User: The target is the NERD domain-containing protein from Massilia sp. YMA4.

Target sequence: MNDWFSRHLLPYVAICQAPGSFAPLFRGAVKRPDFLMLVEGVGLLAIDAKNKKCSHGFTLELETELKKAVAFERLFRLPLWYAFSDCDAGMDGWYRISALKAVEVGMTRTATDSKLAFLAIELKHFEHIRIPADLAKLYTHRAGRYERLRDLGG

Starting binder: HRKVKIRLRKKGNRIKVKITVTDGGEEDSQEMEMVLPGVKFPDEDFEEDLDLDDFPAFFPKHFKNLSPALRYFILVVFRIFFFFLLFS

Backbone model:
């Protein structure tokens, strides 16, 4: 992820993830993101990078990931995005989903070995980000929804 | 009660920040690296004990020549880090 941000001349902060650098009160309750970034036209946001095997999408654990991500968003009023890359392939770009969207579209399942709940999220629900202009797709899609509402008799 | 120390190491378009909190002999710290394309900092390695009441004077001293958007970004970053270290 650092290399992608640097190649595209995006301002960012890389947050050290060492275990001893995170207050115990938050360690079980609030997500410490991997990055904070400022994207022109989008705003200020947090990024949590995941390197996982992509089959037909990606997974997120409810208790250890999504609850903490929602807590981060509530506490700081900043969007938190998951950035997935395929661990089996050299990905050109990454797949983005917000924590809120993941909860909305994910299918709840239970891991057979750990018995922990997780969401399975189909790849179609992600935005594929290859260049910075792809980040603007999120706002273009919202603008398109606004235009459709206007056309219906707005 | 809590003592806060900040170390800034500036080089090129990068700033390495380490914030250390000491409370009753216990020490906790958070490190980060800011990468700010289009900015060139003079080389600097600076460390200071910080009273949080002095942060309004500290921040402009080190970031005054940046755009308003970048200053706001960095302010929010510091707010998050202080919260992670001080609200335990």
């Amino acid at each position: 992820m650092n290399d992608w941000f640097s190649r595209h001349l995006l301002p960012y902060v890389a947050i050290c993830q060492a275990p001893g650098s995170f207050a115990p009160l938050f360690r079980g309750a609030v997500k410490r993101p991997d990055f904070l970034m400022l994207v022109e036209g989008v705003g200020l946001l947090a990024i949590d990078a995941k390197n996982k095997k992509c089959s037909h999408g990606f997974t997120l654990e409810l208790e250890t990931e999504l609850k903490k991500a929602v807590a981060f968003e509530r506490l700081f009023r900043l969007p938190l995005w998951y950035a997935f890359s395929d661990c089996d392939a050299g990905m050109d770009g990454w797949y983005r989903i917000s924590a809120l969207k993941a909860v909305e579209v994910g299918m709840t399942r239970t891991a057979t070995d750990s018995k922990l709940a997780f969401l399975a999220i189909e790849l179609k629900h992600f935005e594929h980000i290859r260049i910075p202009a792809d980040l603007a797709k999120l706002y273009t899609h919202r603008a398109g929804r606004y235009e459709r509402l206007r056309d219906l008799g707005g | 009660h809590r003592k806060v120390k900040i170390r800034l190491r500036k080089k090129g378009n990068r700033i390495k920040v380490k914030i250390t909190v000491t409370d009753g002999g216990e020490e906790d710290s958070q490190e980060m690296e800011m990468v700010l394309p289009g900015v060139k900092f003079p080389d600097e390695d600076f460390e200071e004990d910080l009273d949080l009441d002095d942060f309004p004077a500290f921040f402009p001293k080190h970031f005054k020549n940046l755009s308003p958007a970048l200053r706001y970004f960095i302010l929010v970053v510091f707010r998050i880090f202080f919260f992670f270290l001080l609200f335990s």

Model: All structures here, and all gains or losses in binding, are computed rather than measured.

User: The first step is E33Q+F81H. The binder's Glu33, in strand 3, pairs backbones with target Ala14, and its Phe81, in helix 2, touches target Ile15. Would these edits compromise its hold?

Model: Yes, predicted binding weakens. His81 still meets target Ile15, but the strand loses its hydrogen bonds to target Ala14, Cys16 and Arg32, gaining one to Ser21. Looser pairing may be responsible, though neither edit is isolated.

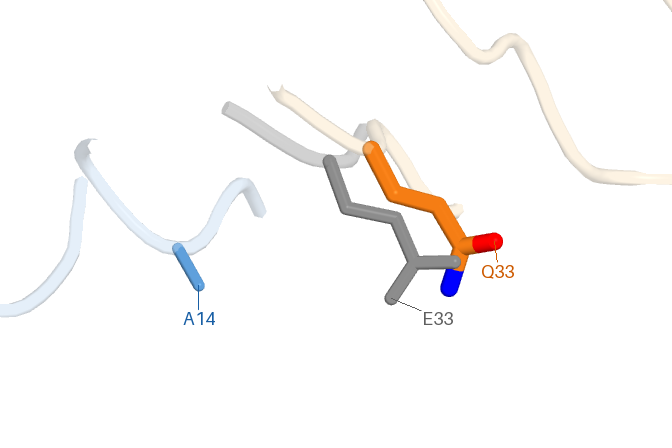
E33Q beside target Ala14, with the old side chain gray, the new one orange and the target blue. Dashes in these pictures mark polar contacts in a single prediction; the description keeps to bonds found in a majority of the models.

User: Binder Phe84, in helix 2, lies against target Phe22, Phe26, Arg32, Phe72 and Phe76. With F84E, would binding get stronger?

Model: No, it is predicted to weaken greatly, and no reliable pose emerges. A carboxylate probably suits this largely aromatic patch poorly.

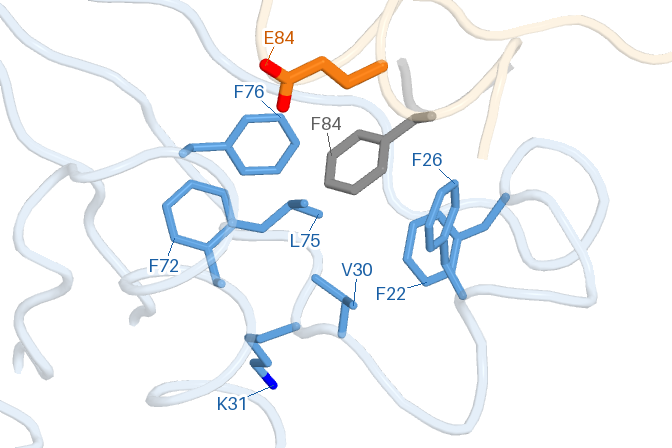
F84E overlaid on the parent's pose, near target Phe22, Phe26, Phe72 and Phe76.

User: Neighboring Phe83 touches target Phe26, Leu75 and Phe76. What does F83E+F84K do to affinity?

Model: It sharply lowers predicted affinity, leaving the binder's placement uncertain. Trading rings for charges likely sacrifices hydrophobic packing, but each edit's share is unknown.

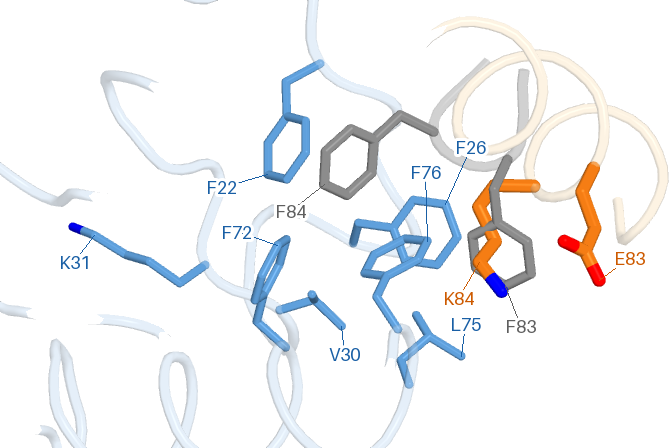
F83E+F84K overlaid on the parent's pose, near target Phe26, Leu75 and Phe76.

User: Binder Gln30, in strand 3, hydrogen-bonds to target Arg32 and the Cys16 backbone. Does Q30M make the binder less effective?

Model: No, more effective in the prediction, so this becomes the parent. Met30 only grazes target Ile15, Ser21 and Arg32, while binder Tyr72 gains contact with target Leu44. These contacts don't clearly explain the gain.

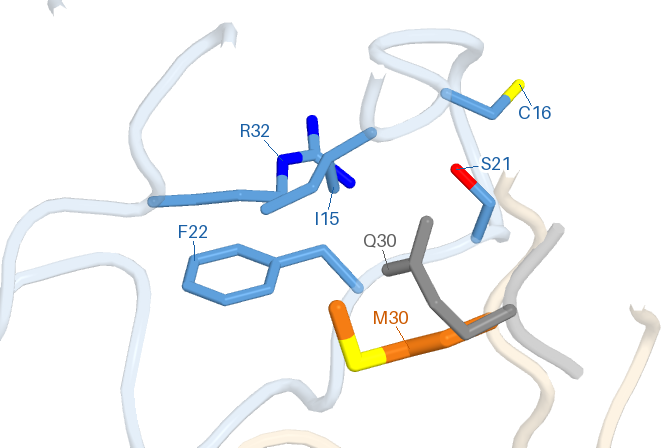
Q30M among target Ile15, Cys16, Ser21, Phe22 and Arg32.

User: Take that Tyr72, in helix 2 against target Leu44. Does Y72F improve binding, or is it a liability?

Model: Neither, as modelled, and the parent keeps tyrosine. Phenylalanine also rests on target Leu44, suggesting the hydroxyl adds little.

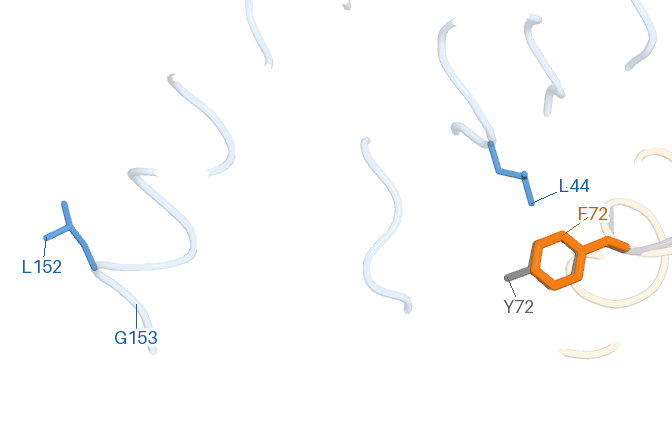
Y72F near target Leu44, Leu152 and Gly153.

User: Binder Leu70, also in helix 2, contacts target Pro11. Would L70K loosen the hold?

Model: Yes, the predicted hold is far weaker. Lys70 finds no stable partner, and binder Tyr72 loses target Leu44. This nonpolar spot probably accommodates charge badly.

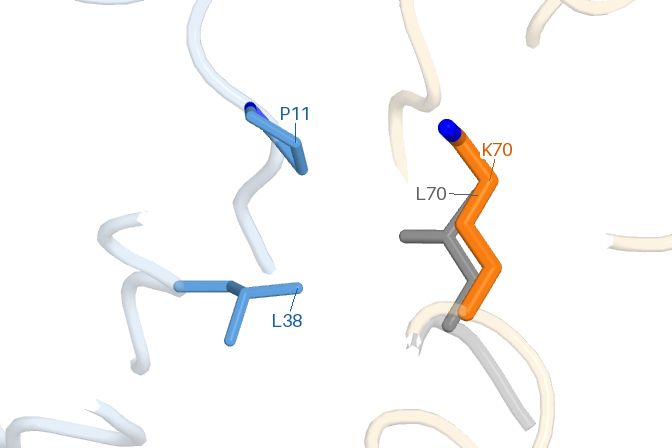
L70K beside target Pro11 and Leu38.

User: On that helix, Val77 touches target Val13 and Leu36, while Phe84 now meets target Phe22, Phe26, Val30, Phe72 and Phe76. If the binder carried V77A+F84R, would it bind more strongly?

Model: No, computed binding is much weaker, with no dependable pose. That fits the other charged replacements at 84, although alanine's smaller surface may also cost packing.

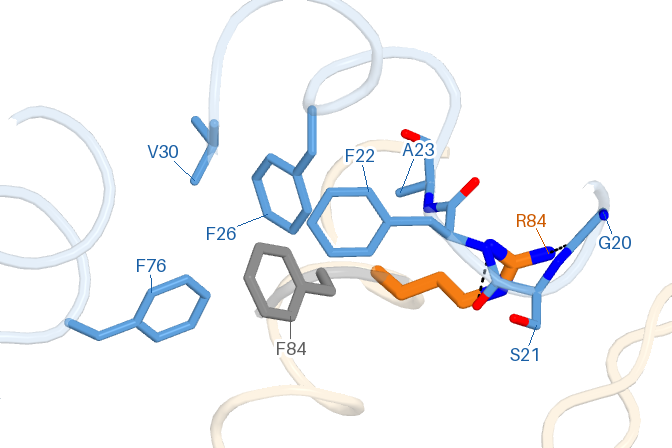
F84R overlaid on the parent's pose, near target Phe22, Phe26, Val30 and Phe76.

User: Binder Leu70 still touches target Pro11, while its neighbor Arg71 has no lasting target contact. What does L70Y+R71Q do to affinity?

Model: It raises predicted affinity, and both edits enter the parent. Tyr70 spans target Pro11 and Leu38, while Gln71 remains unengaged. The ring's reach is a plausible cause, but Gln71 could contribute indirectly.

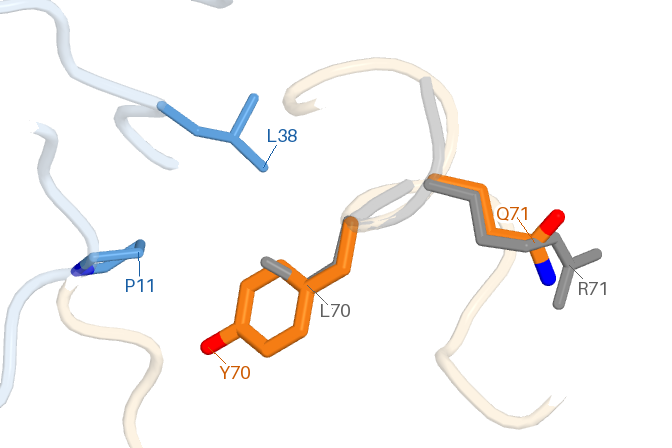
L70Y+R71Q near target Pro11 and Leu38.

User: Does F83M, replacing the ring against target Phe26, Leu75 and Phe76, render the binder less effective?

Model: No, it is predicted to be about equally effective, and the parent stands. Met83 retains only target Phe76, so a ring here seems dispensable.

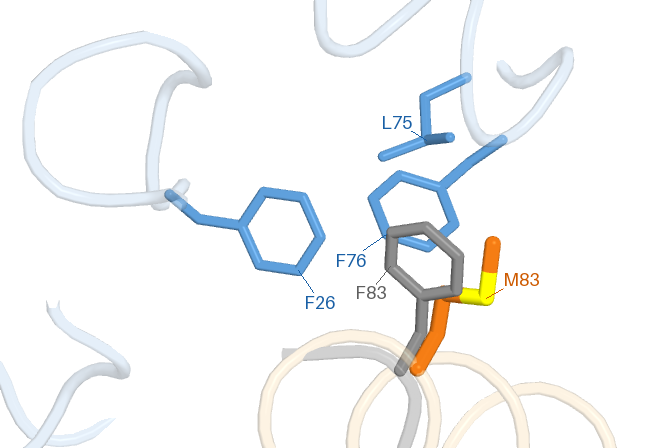
F83M beside target Phe26, Leu75 and Phe76.

User: In strand 3, binder Glu31 and Val35 pack and pair backbones with target Cys16 and Tyr12, respectively. Is E31Y+V35D an improvement or a liability?

Model: A predicted liability. The old contacts persist, Tyr31 adds target Ala18, and Asp35 hydrogen-bonds to target Ser6, so contacts alone don't explain it. Partly burying aspartate against target Tyr12 might be costly.

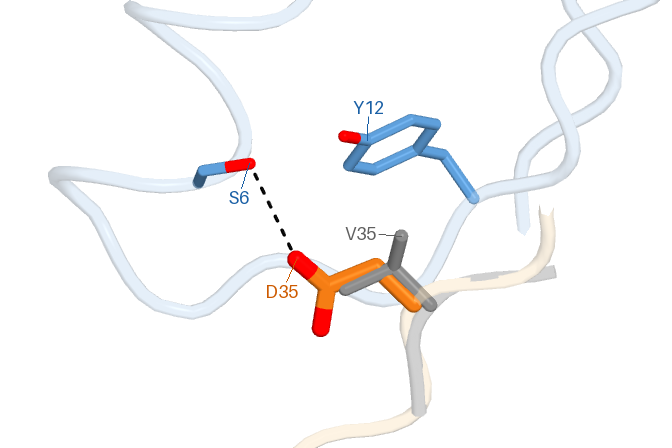
V35D beside target Ser6 and Tyr12.

User: In helix 2, binder Ala69 brushes target Leu38, and Phe73 nestles among target Pro11, Tyr12, Val13, Leu36, Met37, Leu38 and Leu44. Would A69L+F73L compromise the hold?

Model: Yes, the modelled hold weakens. Leu69 settles against target Leu38, but Leu73 keeps only target Val13, Leu36 and Leu44, and binder Val77 loses target Leu36. Leucine at 73 may underfill the pocket, though the edits aren't separated.

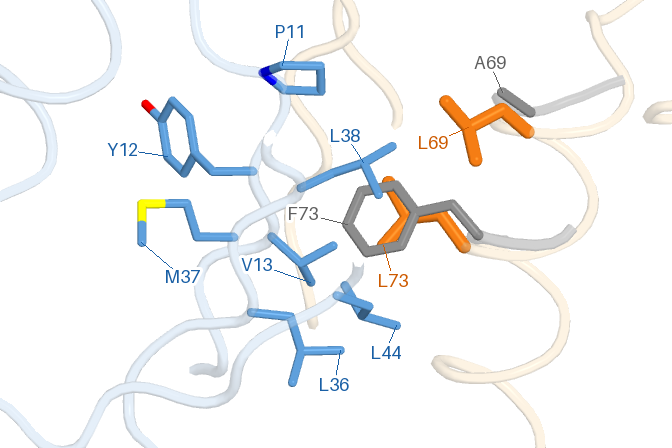
A69L+F73L with target Pro11, Val13, Leu36, Leu38 and Leu44.

User: Binder Asp28, in strand 3, skims target Ser21 and Phe22. Binder Phe83 touches target Phe26, Leu75 and Phe76, and Phe87, in the following loop, also meets target Phe26. With D28H+F83T+F87N, would binding strengthen?

Model: Yes, it is predicted to, and this becomes the parent. His28 grazes target Phe22 and Ala23, Thr83 meets target Leu25 and Phe76, and Asn87 also reaches Leu25. Binder Ser29 gains a backbone hydrogen bond with target Phe22. Smaller side chains may let this target loop settle against the strand, but no single edit can be credited.

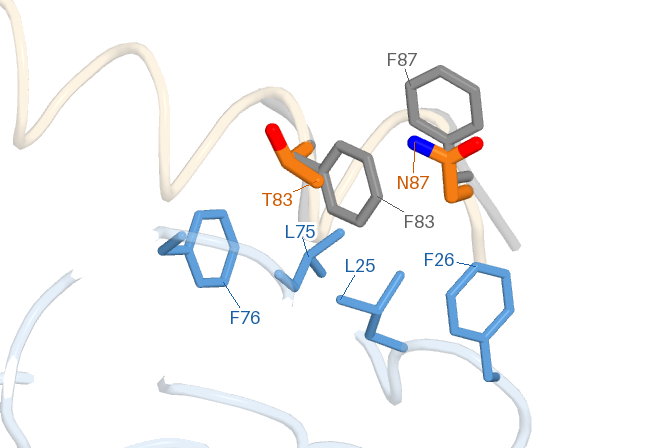
F83T+F87N near target Leu25, Phe26, Leu75 and Phe76.

User: Binder Arg14, in strand 2, lightly contacts target Ser6 and Tyr12. Binder Met30 now rests on target Ala23 and Arg32, and Phe73 fills its pocket. Does R14Y+M30F+F73Y make binding less effective?

Model: Yes, far less, by prediction. Tyr14 has no firm contact, Phe30 meets target Ile15, Ser21 and Arg32, and Tyr73 hydrogen-bonds to the target backbone at Val13 and Leu36. Binder Ser29 loses its pairing. A buried hydroxyl or extra bulk at 30 might disturb the fit.

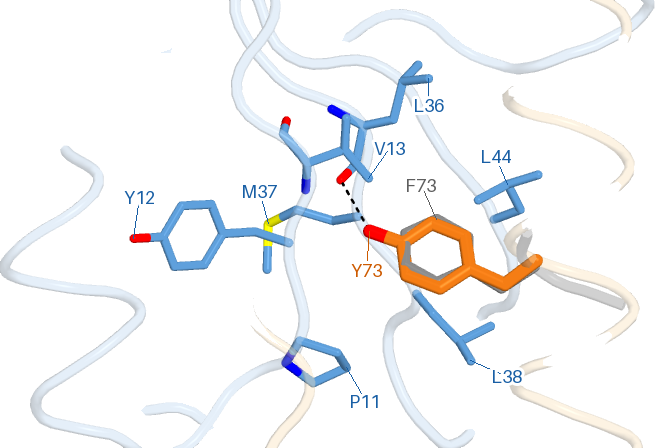
F73Y among target Tyr12, Val13, Leu36, Met37 and Leu44.

User: Binder Glu33 still pairs with target Ala14. Does E33Q alone help, or is it a liability?

Model: Neither, in the prediction, so Glu33 stays. Gln33 preserves the backbone bond, which presumably needs no charge. This points toward F81H as the first step's problem, although the parent has since changed.

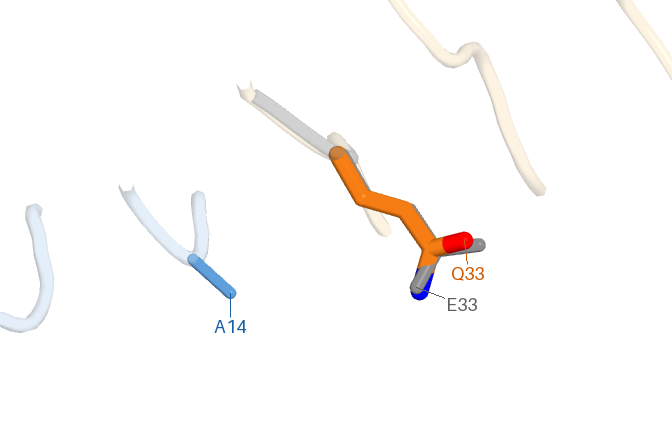
E33Q beside target Ala14.

User: Binder Leu8, in strand 1, has no persistent target contact. Would L8E compromise the hold?

Model: Yes, severely, as modelled. Glu8 doesn't engage the target either, yet the pose shifts, bringing binder Tyr70 onto target Leu75 and binder Phe73 onto target Leu25. Leu8 may support the binder's own fold, which a charge could disrupt.

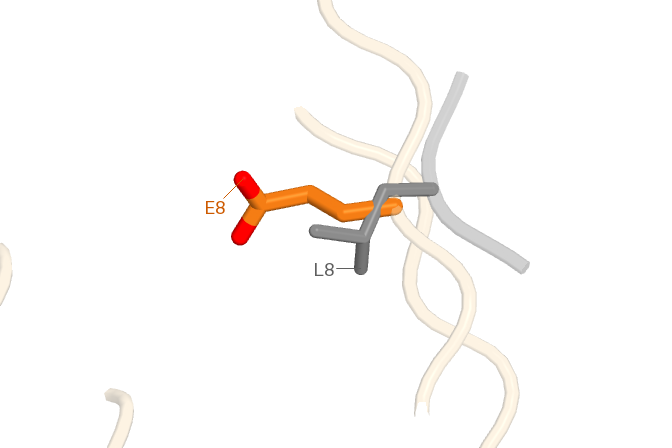
L8E, with no target residue close enough to draw.

User: Which design is best overall?

Model: The one carrying D28H+Q30M+L70Y+R71Q+F83T+F87N, predicted to bind far better than the start, with a confidently modelled interface.

Final binder: HRKVKIRLRKKGNRIKVKITVTDGGEEHSMEMEMVLPGVKFPDEDFEEDLDLDDFPAFFPKHFKNLSPAYQYFILVVFRIFFTFLLNS

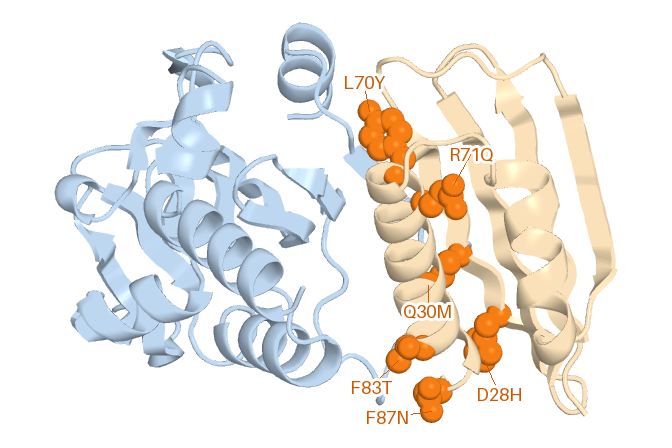
The final complex, with the target pale blue, the binder pale orange and changed side chains as orange spheres.

User: What does this target want from a binder?

Model: The predictions favor a paired strand beside a hydrophobic helix. Binder residues 29, 31, 33 and 35 bond through their backbones to target Phe22, Cys16, Ala14 and Tyr12, and methionine is preferred over glutamine at binder position 30.

On the helix, Tyr70 covers target Pro11 and Leu38, and Phe73 fills the adjoining pocket. Binder Val77, Ile80 and Phe81 extend the nonpolar face, and Phe84 ends up against target Leu25, Arg32 and Phe76. Binder position 72 accepts tyrosine or phenylalanine, while 83 and 87 can be smaller and polar, at least alongside His28.

The predictions disfavor charge at binder positions 70 and 84, and glutamate at 8. With less certainty, since these edits came in combinations, they also argue against replacing Phe73 or Phe81, shrinking Val77, or putting aspartate at 35.